Client: The target is a MerR family transcriptional regulator from a Calditrichota bacterium.

Target sequence: MVETSSQSGGIQKPKKKLYYSLKQTAVMLEMTPDDIKRWETHFPEIKPVRNRADNRYYTEKDVFLLLFIKDLLNEQKLSFEDARIAIDKYREELVEKENLRLKQTLAEIRMEIDEMLTVLNEPL

Starting nanobody: EVQLQASGGGLVQPGGSLRLSCAASGIRSGMNVMSWYRQAPGKQREVVATISPRGSTYYQDSVEGRFTISRDMAKNTVYLQMNSLKPEDTAVYFCNALIIRRGLSTYWGQGTQVTVSS

Predicted structure:
Amino acid sequence: MVETSSQSGGIQKPKKKLYYSLKQTAVMLEMTPDDIKRWETHFPEIKPVRNRADNRYYTEKDVFLLLFIKDLLNEQKLSFEDARIAIDKYREELVEKENLRLKQTLAEIRMEIDEMLTVLNEPL
Amino acid sequence: EVQLQASGGGLVQPGGSLRLSCAASGIRSGMNVMSWYRQAPGKQREVVATISPRGSTYYQDSVEGRFTISRDMAKNTVYLQMNSLKPEDTAVYFCNALIIRRGLSTYWGQGTQVTVSS
């Protein structure tokens, strides 16, 4: 073990990604374990890691998806089918947004290169 | 800025008690999930207890019935009352906040050492 600071306060991040058991996740989301398992059937994007004893462990990404689904179903009152559609649309929008950022970054780099070439008197 | 300040660790004999405190600033009471984790030498960090915004609690099997997580909403502070301490409870204890608002954000406090030894 590496001795960590005993001082109060401060910001300390762990080195490794956290996993949450089904029981802990249920408390965090204020849901039953059975409801979480049922949602996995309807939303296959939720893929907890299984150990050899078949215990489920959820990542932060999984917990975020569960919270998003909870809002769609419980606050927005969507059916499972409509929630399915909303999740698919959200994921498509994330992909489009990332592609747009990449395209813009490349365009900015190209403009910087073109400006440097102009300063060096290169007509192309 | 979110800050978590953990305190209350120390050296105690087997069968003794300690109370850990985690004061939070930069976040509002009732909008977060608070947890205590611990890490013993050579072992992976593990959850000890969790309390939800509405007050639901989770305990690791090895501490259930001996440890109690609670929250003071006015002081924005989370407590871990540890009774009937055993040598295997020796670890660095960390408090953790999970903020459920427009996404998911996690924050960690500094560790506080708990040592259970004669």

Consultant: Nothing here is measured: all structures and effects on binding are a model's predictions.

Client: Numbering residues sequentially along each chain, what does Y58E do to the nanobody?

Consultant: Its Tyr58, in CDR2, lies against Lys23, Gln24 and Val27 on a target helix. The replacement is expected to reduce affinity sharply. No reliable binding arrangement emerges, perhaps because a small, charged glutamate cannot cover that surface as a broad ring does. We keep the starting design.

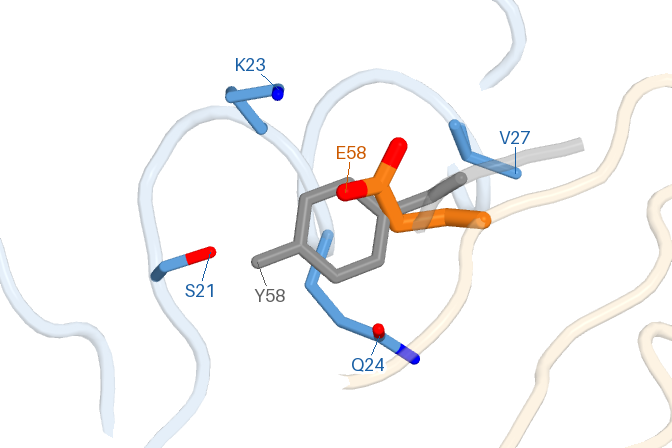
Y58E near target Ser21, Lys23, Gln24 and Val27, with the old side chain gray, the new one orange and target residues blue. The close-ups each come from a single predicted structure, whose polar contacts are dashed; the text counts only contacts that most of the models share.

Client: What about R54F?

Consultant: Arg54 in CDR2 rests against target Glu30, making a salt bridge and a backbone hydrogen bond. The calculation strongly disfavors this step and cannot place the binder with confidence. A rigid, greasy ring may sit poorly beside that acidic loop residue, though this step alone cannot separate adding the ring from losing the charge.

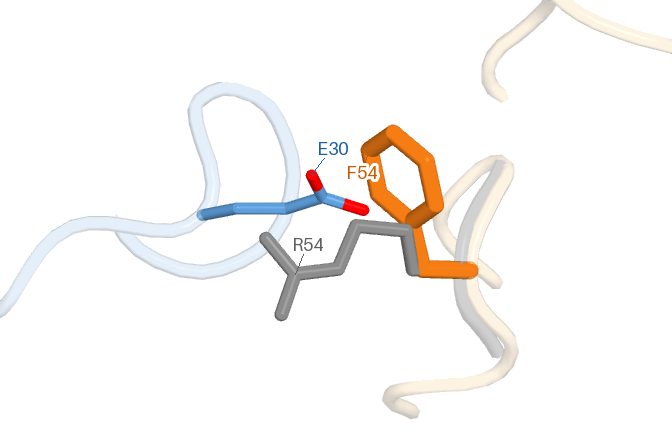
R54F beside target Glu30, with the variant overlaid on the earlier pose.

Client: And V33I?

Consultant: Val33 in CDR1 makes a hydrophobic contact with target Met28. The predicted effect is neutral. The binder shifts and isoleucine meets the same methionine, so the extra carbon seems to add little. Valine stays.

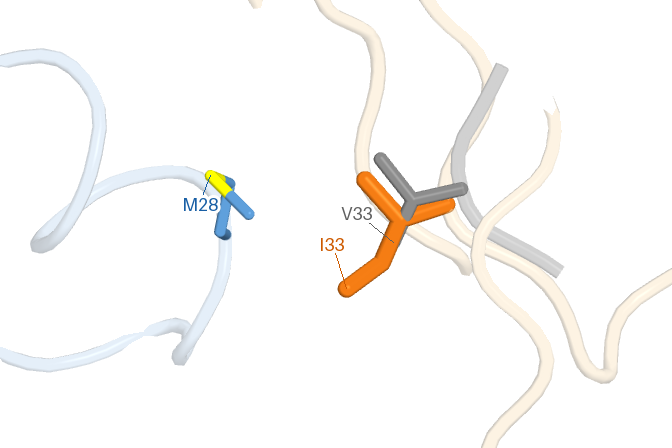
V33I next to target Met28.

Client: What happens with Y59F?

Consultant: Tyr59 in CDR2 only grazes target Lys23. Affinity is expected to stay about the same. The pose moves and phenylalanine has no consistent partner, suggesting that the hydroxyl contributes little. The replacement is not kept.

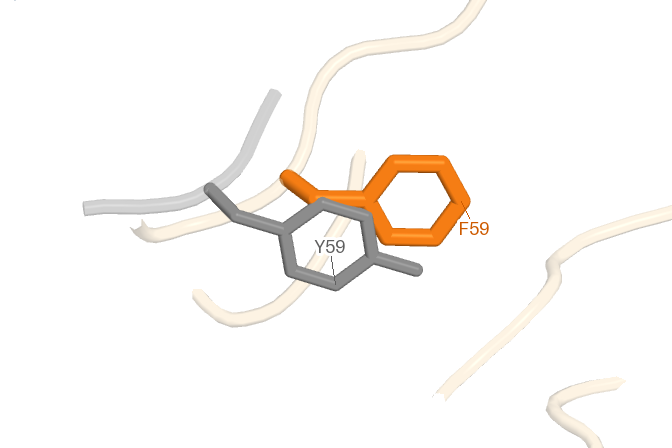
Y59F, with no target residue near enough to draw.

Client: How does R54Y fare?

Consultant: This again replaces the arginine paired with target Glu30, and it is expected to hurt badly. The complex has no dependable pose. A hydroxyl does not rescue the ring, so aromatic bulk looks like a poor fit here.

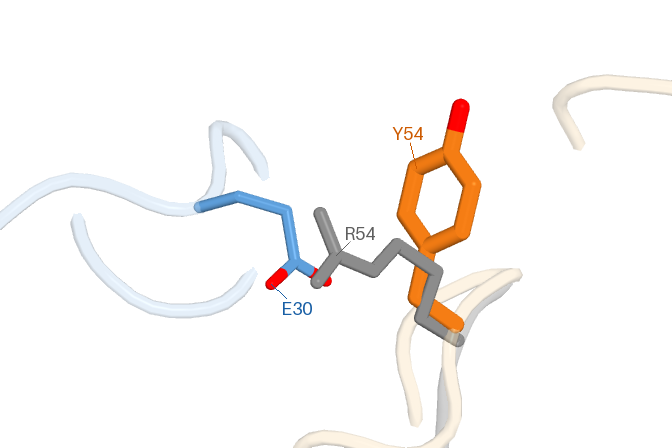
R54Y beside target Glu30.

Client: What about P53E/Y58R/L98T together?

Consultant: Pro53 in CDR2 brushes target Glu30, Tyr58 covers target Lys23, Gln24 and Val27, and Leu98 in CDR3 just reaches target Met28. The predicted effect is strongly negative, with no trustworthy placement. The new Glu53 might repel target Glu30, and Arg58 might repel target Lys23, but no single replacement can be blamed. The start remains the best design so far.

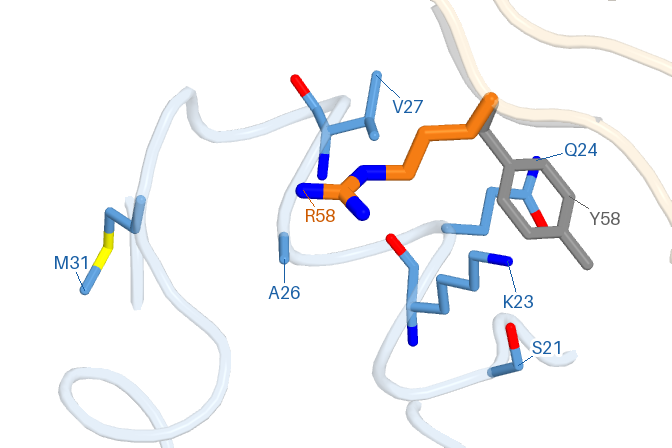
Y58R overlaid on the earlier pose, near target Lys23, Gln24 and Val27.

Client: And L98Y by itself?

Consultant: Leu98 has only that faint contact with target Met28. The calculation neither favors nor disfavors the replacement. In a shifted pose, tyrosine hydrogen-bonds to target Tyr20 and lies against it, Met28, Glu60 and Phe64. Binder Gln44, Arg45 and Thr106 also gain contacts, while Leu104 leaves target Glu60. The richer interface does not explain the flat result, and leucine stays.

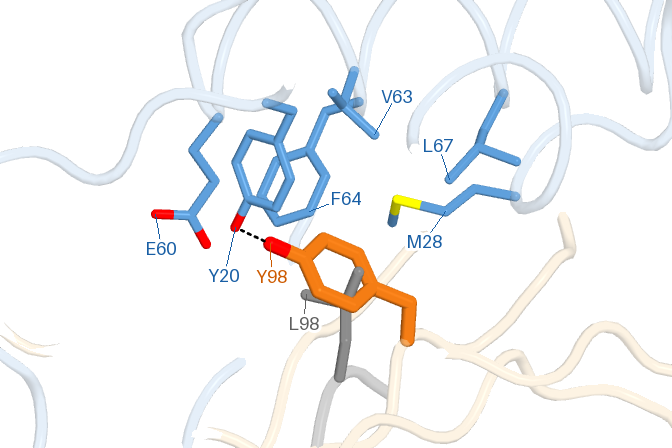
L98Y among target Tyr20, Met28, Glu60 and Phe64.

Client: What does T57G do?

Consultant: Thr57 in CDR2 lightly touches target Val27. No real change in affinity is expected. Glycine keeps that marginal contact, although the pose shifts and binder Tyr37 loses its hydrogen bond to target Gln24. The threonine side chain appears dispensable, but with nothing gained it stays.

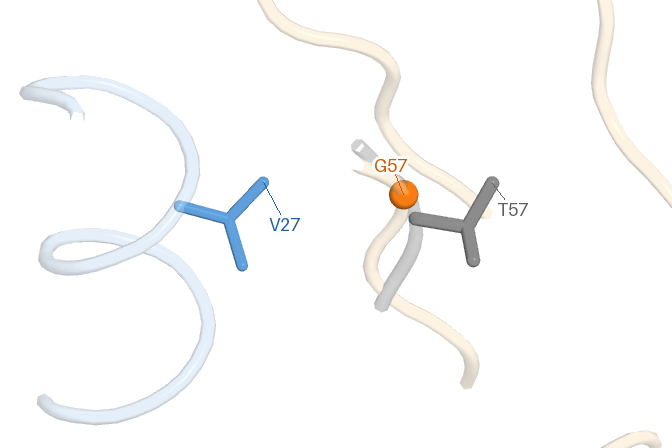
T57G near target Val27.

Client: How about T106N?

Consultant: Thr106 in CDR3 scarcely reaches target Glu60. This replacement is expected to enhance affinity. The binder settles differently and asparagine hydrogen-bonds to that glutamate, probably because its amide carries a donor farther out than threonine's hydroxyl. This becomes the best design so far.

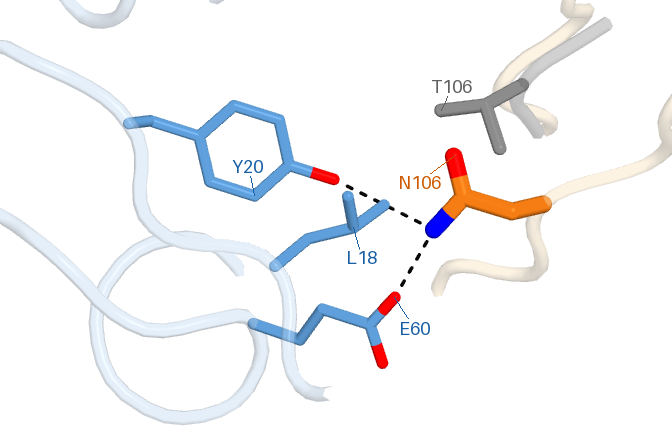
T106N near target Leu18, Tyr20 and Glu60.

Client: On that design, what does R54G do?

Consultant: Arg54 still holds target Glu30 through both side chain and backbone. The predicted effect is essentially nil. The pose shifts and the salt bridge disappears, but glycine preserves the backbone hydrogen bond. This suggests that the aromatic replacements suffer from their bulk more than from the missing charge. Arginine is retained.

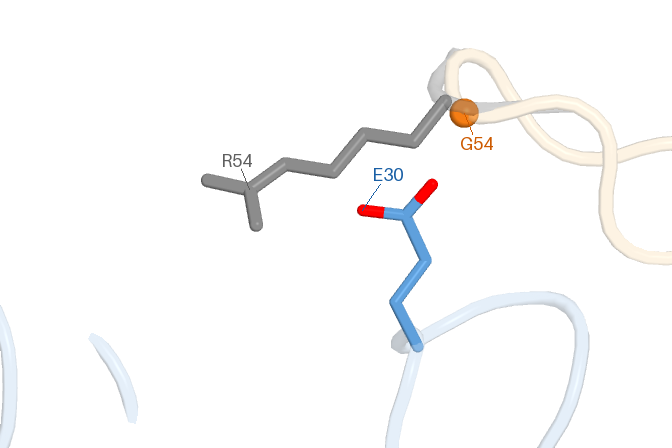
R54G beside target Glu30.

Client: What about G103F/L104V/S105D?

Consultant: All are in CDR3. Gly103 skims target Phe64, Leu104 sits against target Glu60, Val63, Phe64 and Leu67, and Ser105 has no lasting contact. The calculation favors the combination. In the adjusted pose, Phe103 lies on the target helix bearing Tyr90, Glu93, Leu94 and Lys97. Val104 nestles against target Phe64, Leu67 and Phe68, and Asp105 forms a salt bridge with target Lys97. Elsewhere, binder Tyr37, Phe94 and Leu98 gain contact with target Leu18, Gln12 and Met28, respectively.

Engaging another helix with both hydrophobic surface and complementary charge plausibly explains the gain, though the credit cannot be divided. All three replacements join Asn106 in the best design so far.

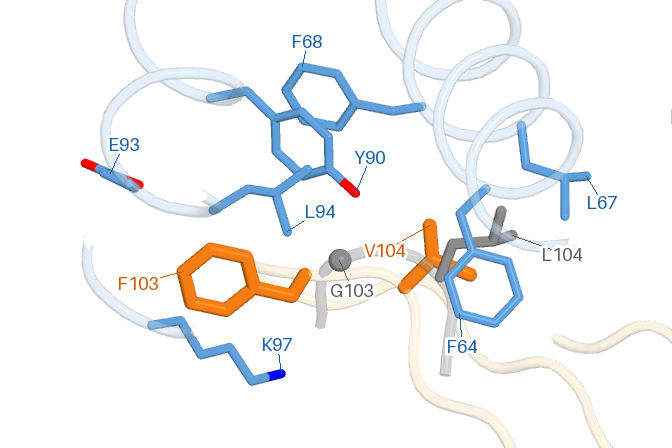
G103F and L104V, with the old binder overlaid on the new pose, near target Phe64, Leu67, Phe68, Tyr90, Leu94 and Lys97.

Client: How does Y58K do on that background?

Consultant: Tyr58 still spans target Lys23, Gln24 and Val27. A large loss of affinity is expected, and the binder's position becomes uncertain. Since both acidic and basic replacements fare poorly, losing the ring is a likelier common cause than the sign of the charge. Tyrosine stays.

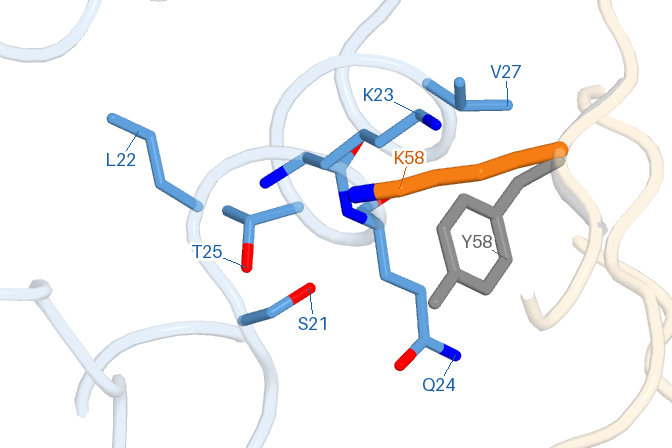
Y58K overlaid on the earlier pose, near target Lys23, Gln24 and Val27.

Client: And S52F?

Consultant: Ser52 in CDR2 tucks against target Glu30 and hydrogen-bonds to it. The step is heavily disfavored by the calculation, which finds no convincing pose. Phenylalanine cannot make that side-chain bond and probably crowds a space suited to a small residue. Serine stays.

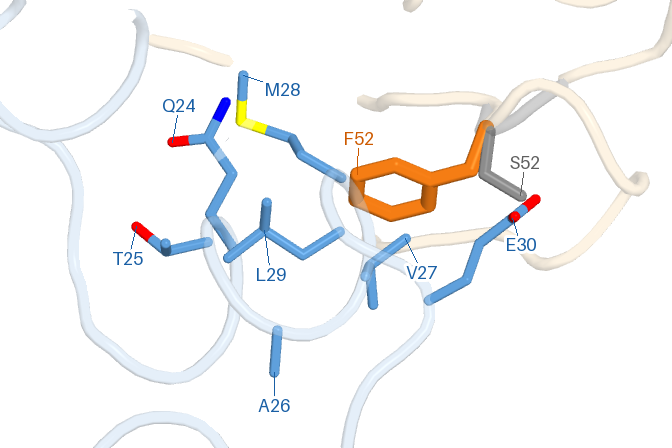
S52F overlaid on the earlier pose, near target Val27, Met28 and Glu30.

Client: What does L98I do?

Consultant: In the best design so far, Leu98 touches target Met28, Phe64 and Leu67. The predicted effect is positive. Isoleucine retains only the Phe64 contact, so the contacts do not account for the gain. Branching nearer the backbone might suit the loop's shape, but that is conjecture. Ile98 is carried forward.

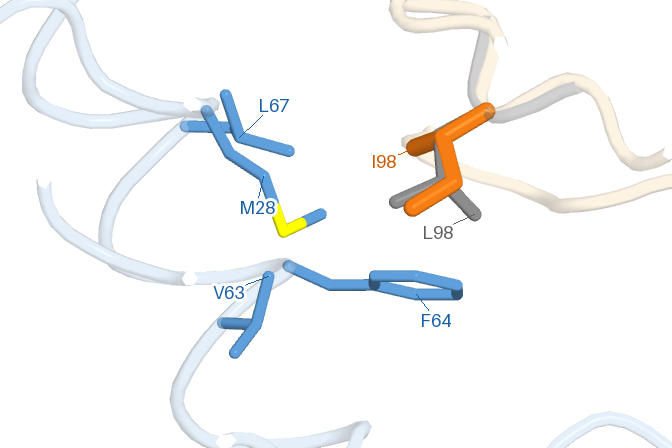
L98I near target Met28, Val63, Phe64 and Leu67.

Client: What about Y58N/I98F/F103G?

Consultant: Tyr58 covers the target's Lys23, Gln24 and Val27, Ile98 meets its Phe64, and Phe103 rests on its Tyr90, Glu93, Leu94 and Lys97. The combination is expected to hurt greatly, and no pose is credible. It strips aromatic rings from separate patches while adding bulk at position 98. Any of these could contribute, so none is singled out or kept.

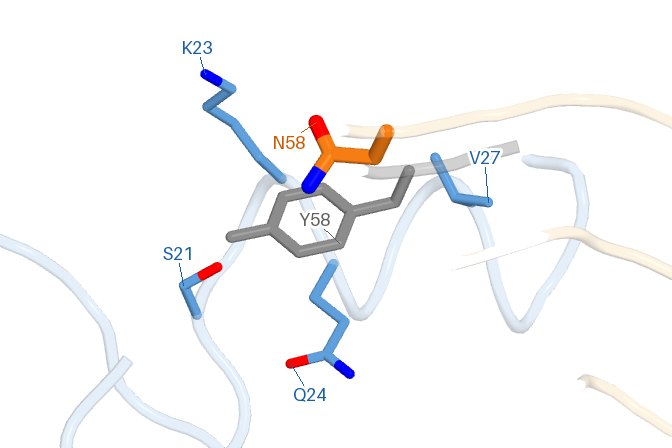
Y58N near target Ser21, Lys23, Gln24 and Val27.

Client: Which design comes out best overall?

Consultant: The one carrying L98I/G103F/L104V/S105D/T106N, all in CDR3. The calculation strongly favors it over the start and is confident of its interface.

Final sequence: EVQLQASGGGLVQPGGSLRLSCAASGIRSGMNVMSWYRQAPGKQREVVATISPRGSTYYQDSVEGRFTISRDMAKNTVYLQMNSLKPEDTAVYFCNAIIIRRFVDNYWGQGTQVTVSS

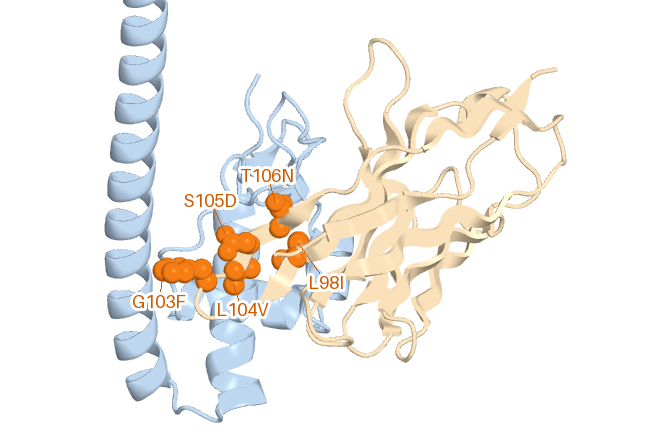
The final complex, target pale blue and binder pale orange, with side chains that differ from the start as orange spheres.

Client: So what does this target want from a binder?

Consultant: In CDR2, the predictions favor Tyr58 over the target's Lys23, Gln24 and Val27, and a small, polar Ser52 beside its Glu30. Position 54 accepts arginine or glycine, both keeping the backbone hydrogen bond. Around these, binder Tyr37 and Thr50 hydrogen-bond to target Gln24, Val33 meets target Met28, and framework Arg45 and Trp108 hold the target loop around Pro14.

In CDR3, they favor branched hydrophobic residues, Ile98, Ile100 and Val104, against the target's Phe64, Leu67 and Phe68 patch, with Asn106 donating a hydrogen bond to target Glu60. Phe103 on the target's Tyr90 helix and Asp105 opposite its Lys97 are supported as a set with Val104, while neighboring Arg102 pairs with target Glu93.

The predictions argue against aromatic rings at binder positions 52 and 54, and against trading Tyr58 for a charged residue. The replacements tried at 33, 57 and 59 offer no expected gain, and added contacts alone do not guarantee one.